The target is ATP synthase subunit delta from Candidatus Kinetoplastibacterium, or possibly one domain of it.

Target sequence: MVDCSTVAKSYAEALFLVSKDDSSLDLNSWIDFLEEIVSLMSEDCFIQLMMNPGLEIVVKVNLLFEFLSLDINSKKYNFMLLLLEKNRFSLLPLILDSLKEIKNKKDGFSIAKVFTAFPIPDDLANRMLIIIENKFKLKLKMQILIDKSLIGGVVIIVGDKVLDMSMKNRLKKMQEALLTI

Starting minibinder sequence: SMEEILKSIREAVEENPPGERRILILKYFVEMLELKLKRKGELSEKQRKALKENKKILKEARKARAKAENN

This is the structural model for those sequences.
């Protein structure tokens, strides 16, 4: 089987090169464009349209661009035609993730994934970000993910490093300590 | 460009009596604009008019097809 992650990275690198001569504004424009399309993939009518074998690719992309209120005969339009031609539309979430990773590396940022049972207020999130940045000596962007299986607290992942401050883990460590004497 | 896209879809709908493919395209056009209205809360004036007209055309096309099948 072809590694979908490797293919998605190739597309993301190509998009970065297409945007290279412009500022991070052009790269942000691509990210915004892809984010909107990926958000549509949760809609049944959109997926049924994009996966319908009875429609020409041009019709599908034209209807998408009508939704987006974007001009045809653009780099973005041609990119969507290419993806559908190669039957790789389903890779868009991975392509978007890879493109964000490339942008963050260009800007000198790493991703801090924060798992929590409940939403974190922006003020608390910013204070946490500063602490984590100082601890790991990295520039970070937080990606907050809700995990209701956590009883309380947070789990923070930065690259291969994990800070597990969850109540679930604290209870597990208490249980393990009681068993080992 | 956006007007060219709308014109192209309108011309495909209006040049010939509706067939199965044209009904399918009309269905998706209506569904995508209704989705946009739901998610964004608004449509451009041209999109709003196109939605209204194409819903009417779609309803009429389905009636005509049902009559043909009963005859």

Every structure and outcome here is a computed prediction, with no laboratory measurement behind it.

## Design 1: position 40

The mutation p.Lys40Tyr replaces a lysine in the binder's second helix that forms a salt bridge with target Glu36. Checked in silico, it looks like an upgrade and becomes the baseline. Tyrosine hydrogen-bonds to Glu36 and also packs against target Phe67, so the gain plausibly comes from adding aromatic contact while keeping a polar partner.

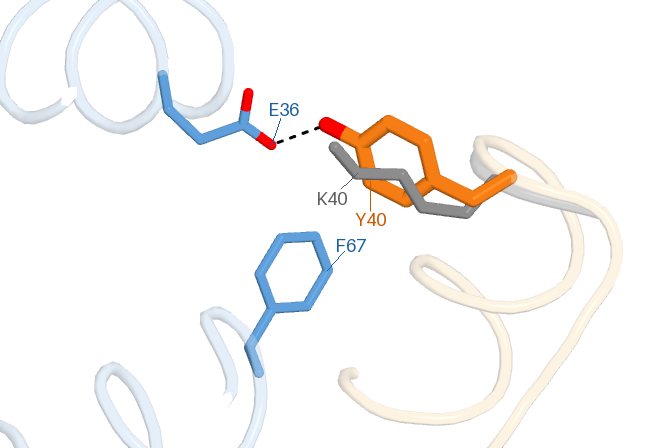
p.Lys40Tyr beside target Glu36 and Phe67, with the old side chain gray, the new one orange and target residues blue. Each close-up shows one of several predicted models, with close polar atoms joined by dashes; only those that persist from model to model count as bonds in the text.

## Design 2: position 24

In helix 2, p.Leu24Met changes a leucine resting on target Leu55. The modelled variant seems to bind about as strongly as the baseline, so leucine stays. Methionine makes the same contact, suggesting that either hydrophobic side chain serves.

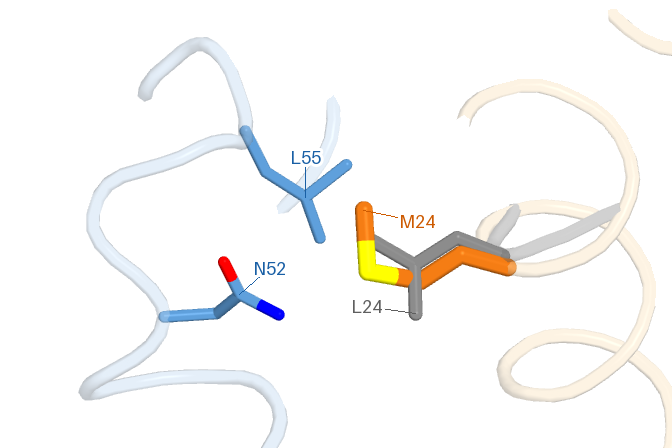
p.Leu24Met with target Asn52 and Leu55.

## Design 3: positions 13, 31 and 54

This design combines p.Val13Lys, p.Glu31Leu and p.Asn54Ala, one in each helix. Of the original residues, only Glu31 steadily touches the target, at Cys45. The set is expected to strengthen the complex, and all three are carried forward.

Leu31 still packs on Cys45, a nonpolar neighbor that may suit it better than a carboxylate, while Lys13 and Ala54 make no steady contact. Binder Met2 and Glu4 gain hydrogen bonds to target Glu66 and Asn62, respectively, and some helix 2 contacts lapse. No single mutation can be credited.

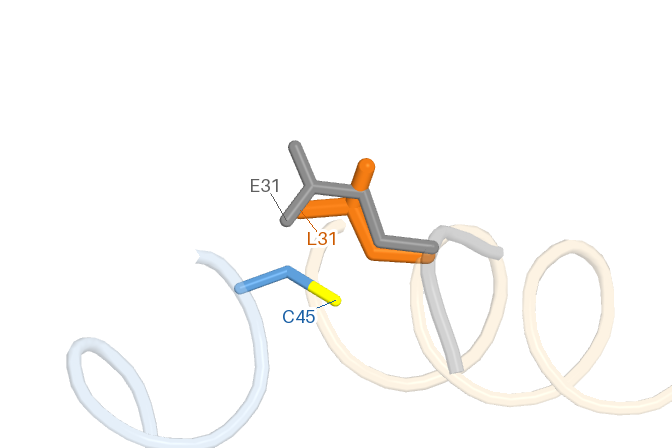
p.Glu31Leu with target Cys45.

## Design 4: position 38

The mutation p.Lys38Arg alters a helix 2 lysine with no steady target contact. It probably makes no difference to predicted binding and is set aside. Arginine keeps the positive charge and only grazes target Glu43.

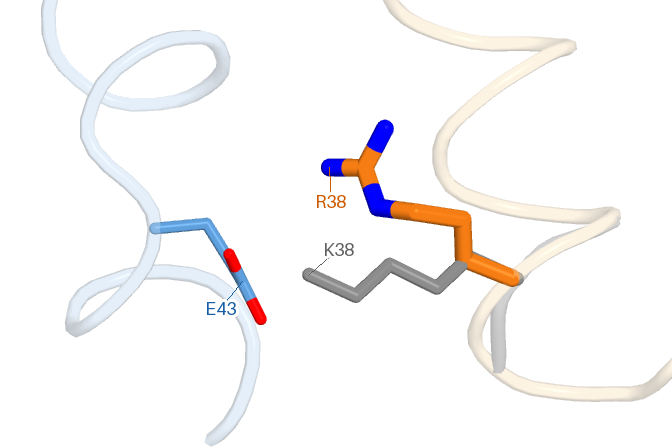
p.Lys38Arg with target Glu43.

## Design 5: position 66

In helix 3, p.Ala66Lys replaces an alanine that lies clear of the target. The binder is predicted to hold on just as firmly, and the baseline stands. Lysine also finds no steady partner, which likely explains the tie.

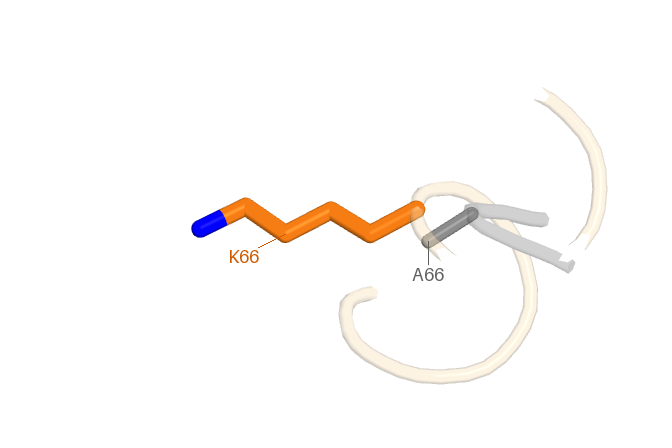
p.Ala66Lys, with no target residue near enough to draw.

## Design 6: positions 57 and 69

The pair p.Ile57Glu and p.Glu69Lys changes two helix 3 residues, neither in steady contact with the target. Computed binding comes out stronger, and both join the baseline.

The new side chains also stay off the interface. Binder Ile5 now packs on target Asn62 and binder Leu24 on target Gly54, while binder Glu4 loses its hydrogen bond. The effect may be indirect, but the contacts do not reveal its cause.

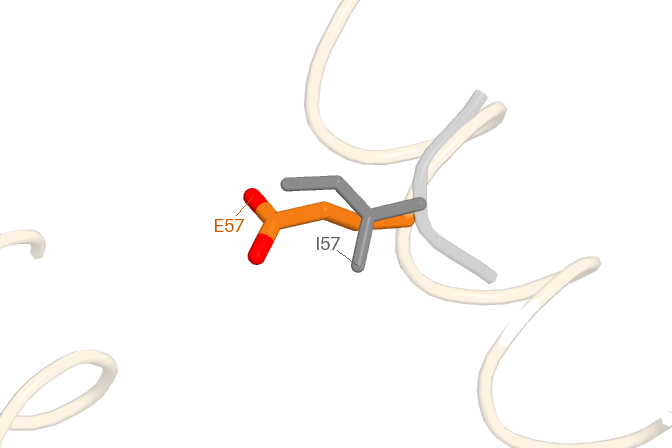
p.Ile57Glu, with no target residue near enough to draw.

## Design 7: positions 6 and 66

Here p.Leu6Tyr in helix 1 accompanies p.Ala66Lys, and neither site steadily touches the target in the baseline. Checked in silico, the pair looks like a wash and is dropped. Neither replacement gains a lasting contact, so the added bulk apparently goes unused.

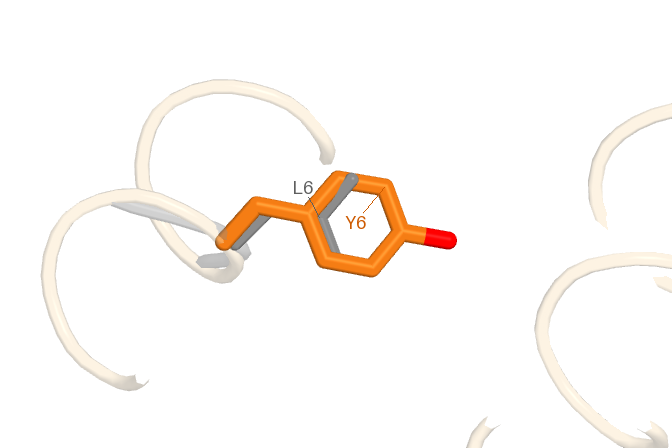
p.Leu6Tyr, with no target residue near enough to draw.

## Design 8: positions 18 and 38

The loop mutation p.Pro18Asp is paired with p.Lys38Arg, both at sites without steady target contact. This variant seems, in the model, to bind more strongly, and it becomes the baseline.

Asp18 has no steady partner, and Arg38 again merely brushes target Glu43. Since p.Lys38Arg alone was neutral on an earlier baseline, the loop change or the combination may be responsible. The contacts offer no explanation.

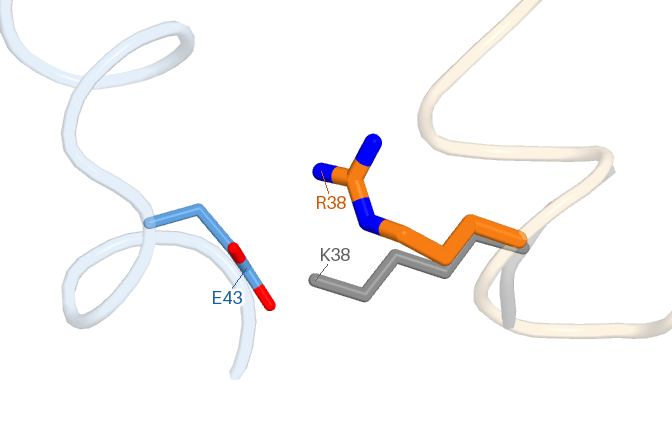
p.Lys38Arg with target Glu43.

## Design 9: position 47

In helix 3, p.Gln47Asn shortens a glutamine that hydrogen-bonds to both the side chain and backbone of target Glu66. It is expected to leave the complex about as stable, so glutamine remains. Asparagine keeps the side-chain bond, and binder Lys36 picks up the backbone one, perhaps compensating. Binder Arg39 loses its salt bridge to target Glu43 with no evident net cost.

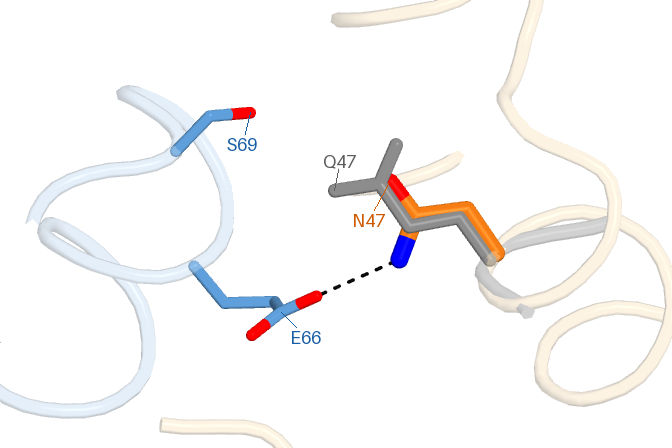
p.Gln47Asn with target Glu66 and Ser69.

## Design 10: positions 21 and 35

This design makes p.Arg21Phe and p.Leu35Tyr in helix 2. Arg21 forms a salt bridge with target Glu56, and Leu35 packs against target Glu43, Cys45 and Phe67. The pair probably impairs predicted binding severely and is discarded.

The model cannot place this binder reliably, so its contacts are unknown. Phenylalanine cannot form a salt bridge and tyrosine may crowd the leucine's site, but either or both could be to blame.

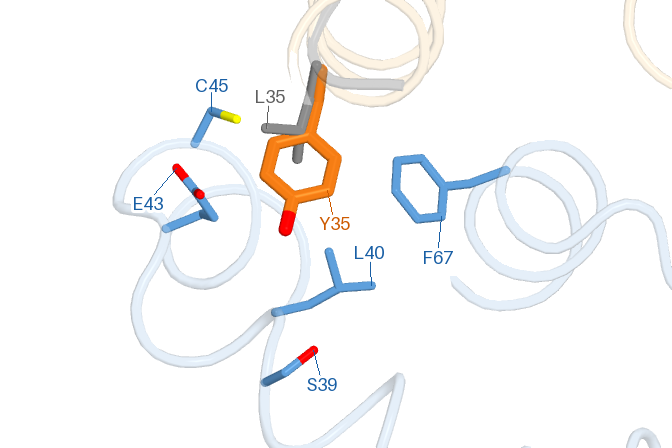
p.Leu35Tyr, laid onto the earlier design's pose, with target Ser39, Leu40, Glu43, Cys45 and Phe67.

## Design 11: position 32

The mutation p.Met32Tyr replaces a helix 2 methionine nestled against target Phe46, Leu49 and Phe67. The binder is predicted to hold the target far less firmly, and methionine stays. No trustworthy binding arrangement emerges. This hydrophobic patch likely accommodates a flexible, nonpolar chain better than a rigid ring with a polar tip.

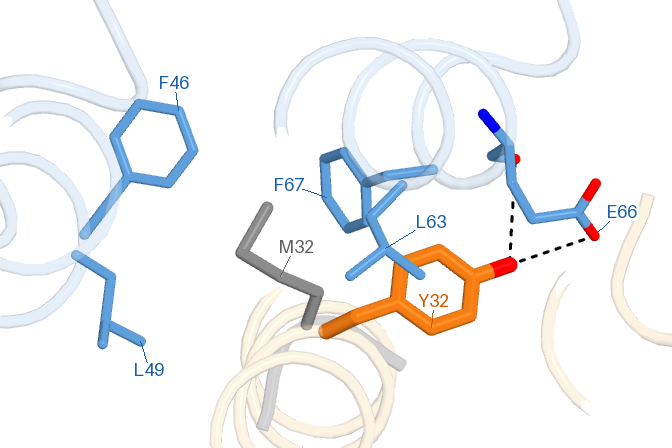
p.Met32Tyr with target Phe46, Leu49, Leu63, Glu66 and Phe67.

## Design 12: positions 4 and 39

Here p.Glu4Pro accompanies p.Arg39Ile. Glu4, in helix 1, skims target Asn62 and Ile72. Arg39, in helix 2, hydrogen-bonds to target Ser39, packs on Ser39 and Leu40, and forms a salt bridge with Glu43. Computed binding comes out weaker, so the baseline stands.

Pro4 skims the same residues, while Ile39 only grazes target Leu40, Glu43 and Phe67. Losing arginine's reach and polar bonds is a plausible cause, though proline could also disturb helix 1.

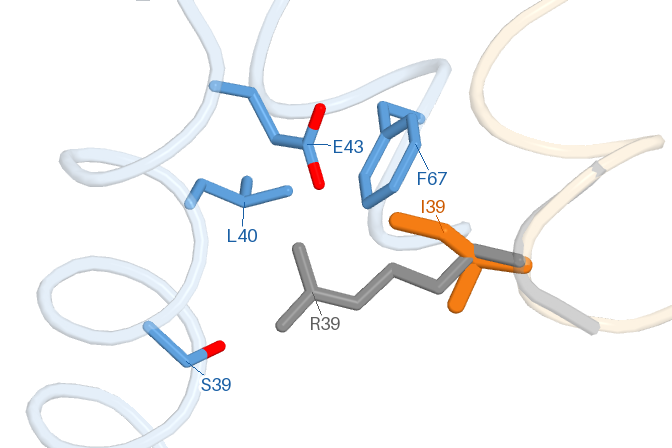
p.Arg39Ile with target Ser39, Leu40, Glu43 and Phe67.

## Design 13: positions 29 and 35

In helix 2, p.Phe29Met changes a residue lying against target Leu63, and p.Leu35Asn changes the leucine that meets target Glu43, Cys45 and Phe67. Checked in silico, the pair looks like a large downgrade and is not kept.

Met29 still reaches Leu63, but Asn35 retains only Cys45. Together with design 10, this hints that position 35 wants a medium-sized hydrophobic residue, although neither design isolates it.

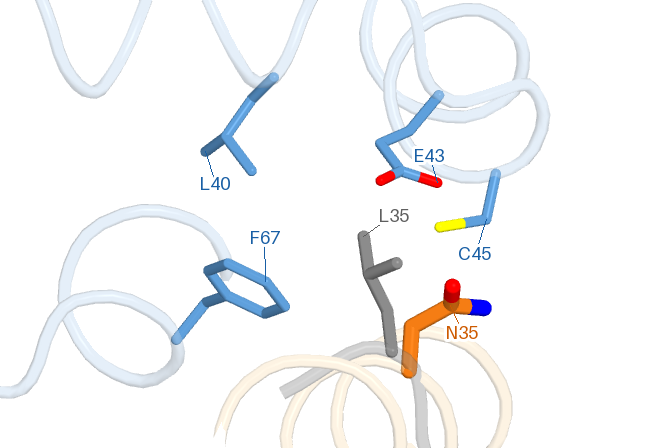
p.Leu35Asn with target Leu40, Glu43, Cys45 and Phe67.

## Design 14: positions 4, 21 and 28

This design combines p.Glu4Gln, p.Arg21Thr and p.Tyr28Arg. Glu4 lightly touches target Asn62 and Ile72, Arg21 pairs with target Glu56, and Tyr28 in helix 2 covers target Gln48, Leu49 and Leu55. The modelled variant seems to bind much less strongly and is rejected.

Gln4 and Thr21 make no steady contact, and Arg28 keeps Gln48 and Leu49 but loses Leu55. Neighboring contacts rearrange too. The missing salt bridge and a charge placed against nonpolar surface may both contribute.

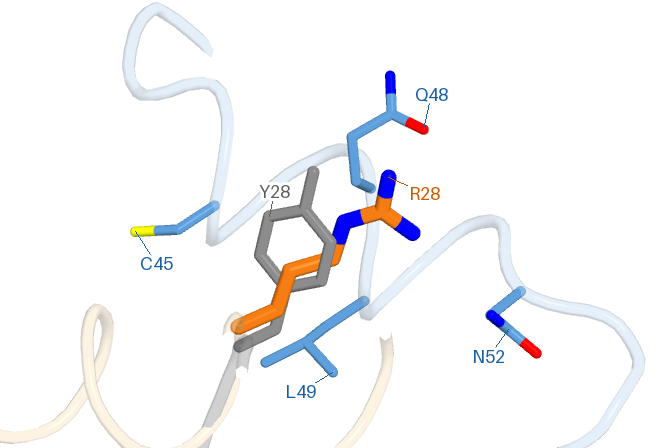
p.Tyr28Arg, with the old binder laid onto the new pose, beside target Cys45, Gln48, Leu49 and Asn52.

## Design 15: positions 32 and 40

The mutations p.Met32Phe and p.Tyr40Lys alter the methionine on target Phe46, Leu49 and Phe67 and the tyrosine touching target Glu36 and Phe67. They are expected to weaken the complex greatly, and neither is kept.

Phe32 keeps Phe46 and Leu49 and reaches target Leu63 and Leu64, but leaves Phe67. Lys40 restores the Glu36 salt bridge and also leaves Phe67. Undoing design 1 likely accounts for some of the loss, and a ring at position 32 may fit poorly even without a hydroxyl.

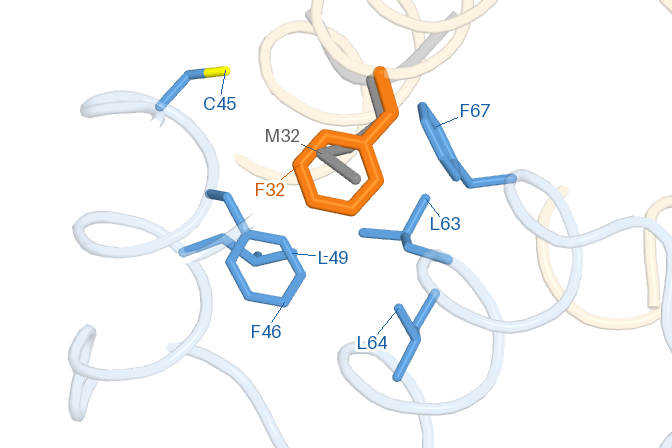
p.Met32Phe with target Cys45, Phe46, Leu49, Leu63, Leu64 and Phe67.

## Design 16: positions 25 and 29

In helix 2, p.Ile25Asn and p.Phe29Tyr replace residues that pack on target Val59 and Leu63, respectively. The pair probably impairs predicted binding sharply and is discarded.

Both contacts persist, though binder Leu31 loses target Cys45. Each mutation brings a polar group to a hydrophobic surface, where shedding water may be costly, but their shares cannot be separated.

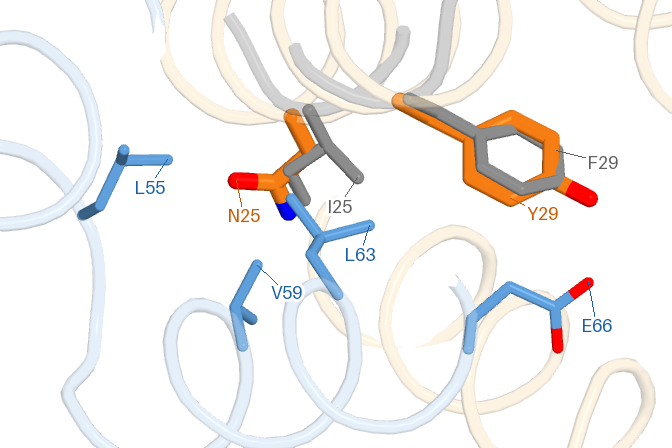
p.Ile25Asn and p.Phe29Tyr with target Leu55, Val59, Leu63 and Glu66.

## Design 17: positions 32 and 39

Here p.Met32Arg changes the residue on target Phe46, Leu49 and Phe67, while p.Arg39His changes the one engaging target Ser39, Leu40 and Glu43. The binder is predicted to hold on far less firmly, so the baseline stands.

The model finds no dependable placement. Arginine would put a charge into the hydrophobic patch, and the shorter, mostly neutral histidine may fail to pair with Glu43. Either could contribute.

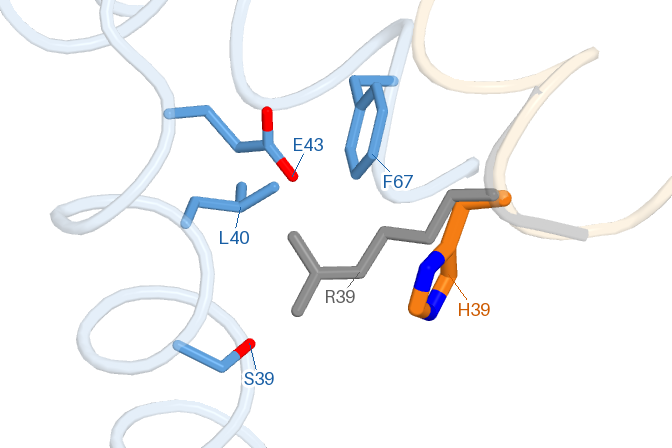
p.Arg39His, laid onto the earlier design's pose, with target Ser39, Leu40, Glu43 and Phe67.

## The resulting binder

The best overall is design 8, which carries p.Val13Lys, p.Pro18Asp, p.Glu31Leu, p.Lys38Arg, p.Lys40Tyr, p.Asn54Ala, p.Ile57Glu and p.Glu69Lys. Its interface is modelled with confidence, and its predicted binding is far better than that of the starting design.

Final sequence: SMEEILKSIREAKEENPDGERRILILKYFVLMLELKLRRYGELSEKQRKALKEAKKELKEARKARAKAKNN

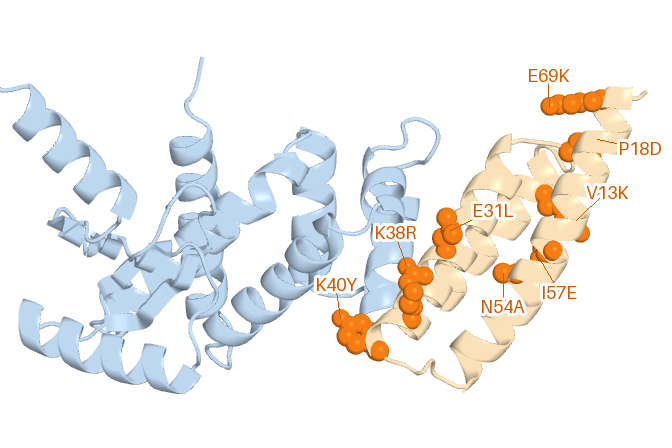
The whole final complex, with the target pale blue, the binder pale orange and side chains that differ from the start as orange spheres.

## What the target wants

The predictions favor a largely hydrophobic face on binder helix 2. At its center, flexible Met32 meets target Phe46, Leu49 and Phe67. Around it, binder Ile25, Tyr28, Phe29, Leu31 and Leu35 cover target Val59, Leu49, Leu63, Cys45 and Phe67, respectively. Position 24 accepts leucine or methionine against target Leu55.

At the edges, the predictions favor long polar side chains: binder Arg21 for target Glu56, binder Arg39 for target Ser39 and Glu43, and binder glutamine or asparagine at 47 for target Glu66. Binder Lys36, never varied, bonds to target Phe67's backbone and Ser69. Tyrosine outperforms lysine at binder position 40, where it reaches both target Glu36 and Phe67.

The predictions disfavor rings or charge at position 32, added polarity on the hydrophobic face, and loss of Arg21 or Arg39. Of these warnings, only tyrosine at 32 rests on a single mutation, and the rest are inferred from combinations.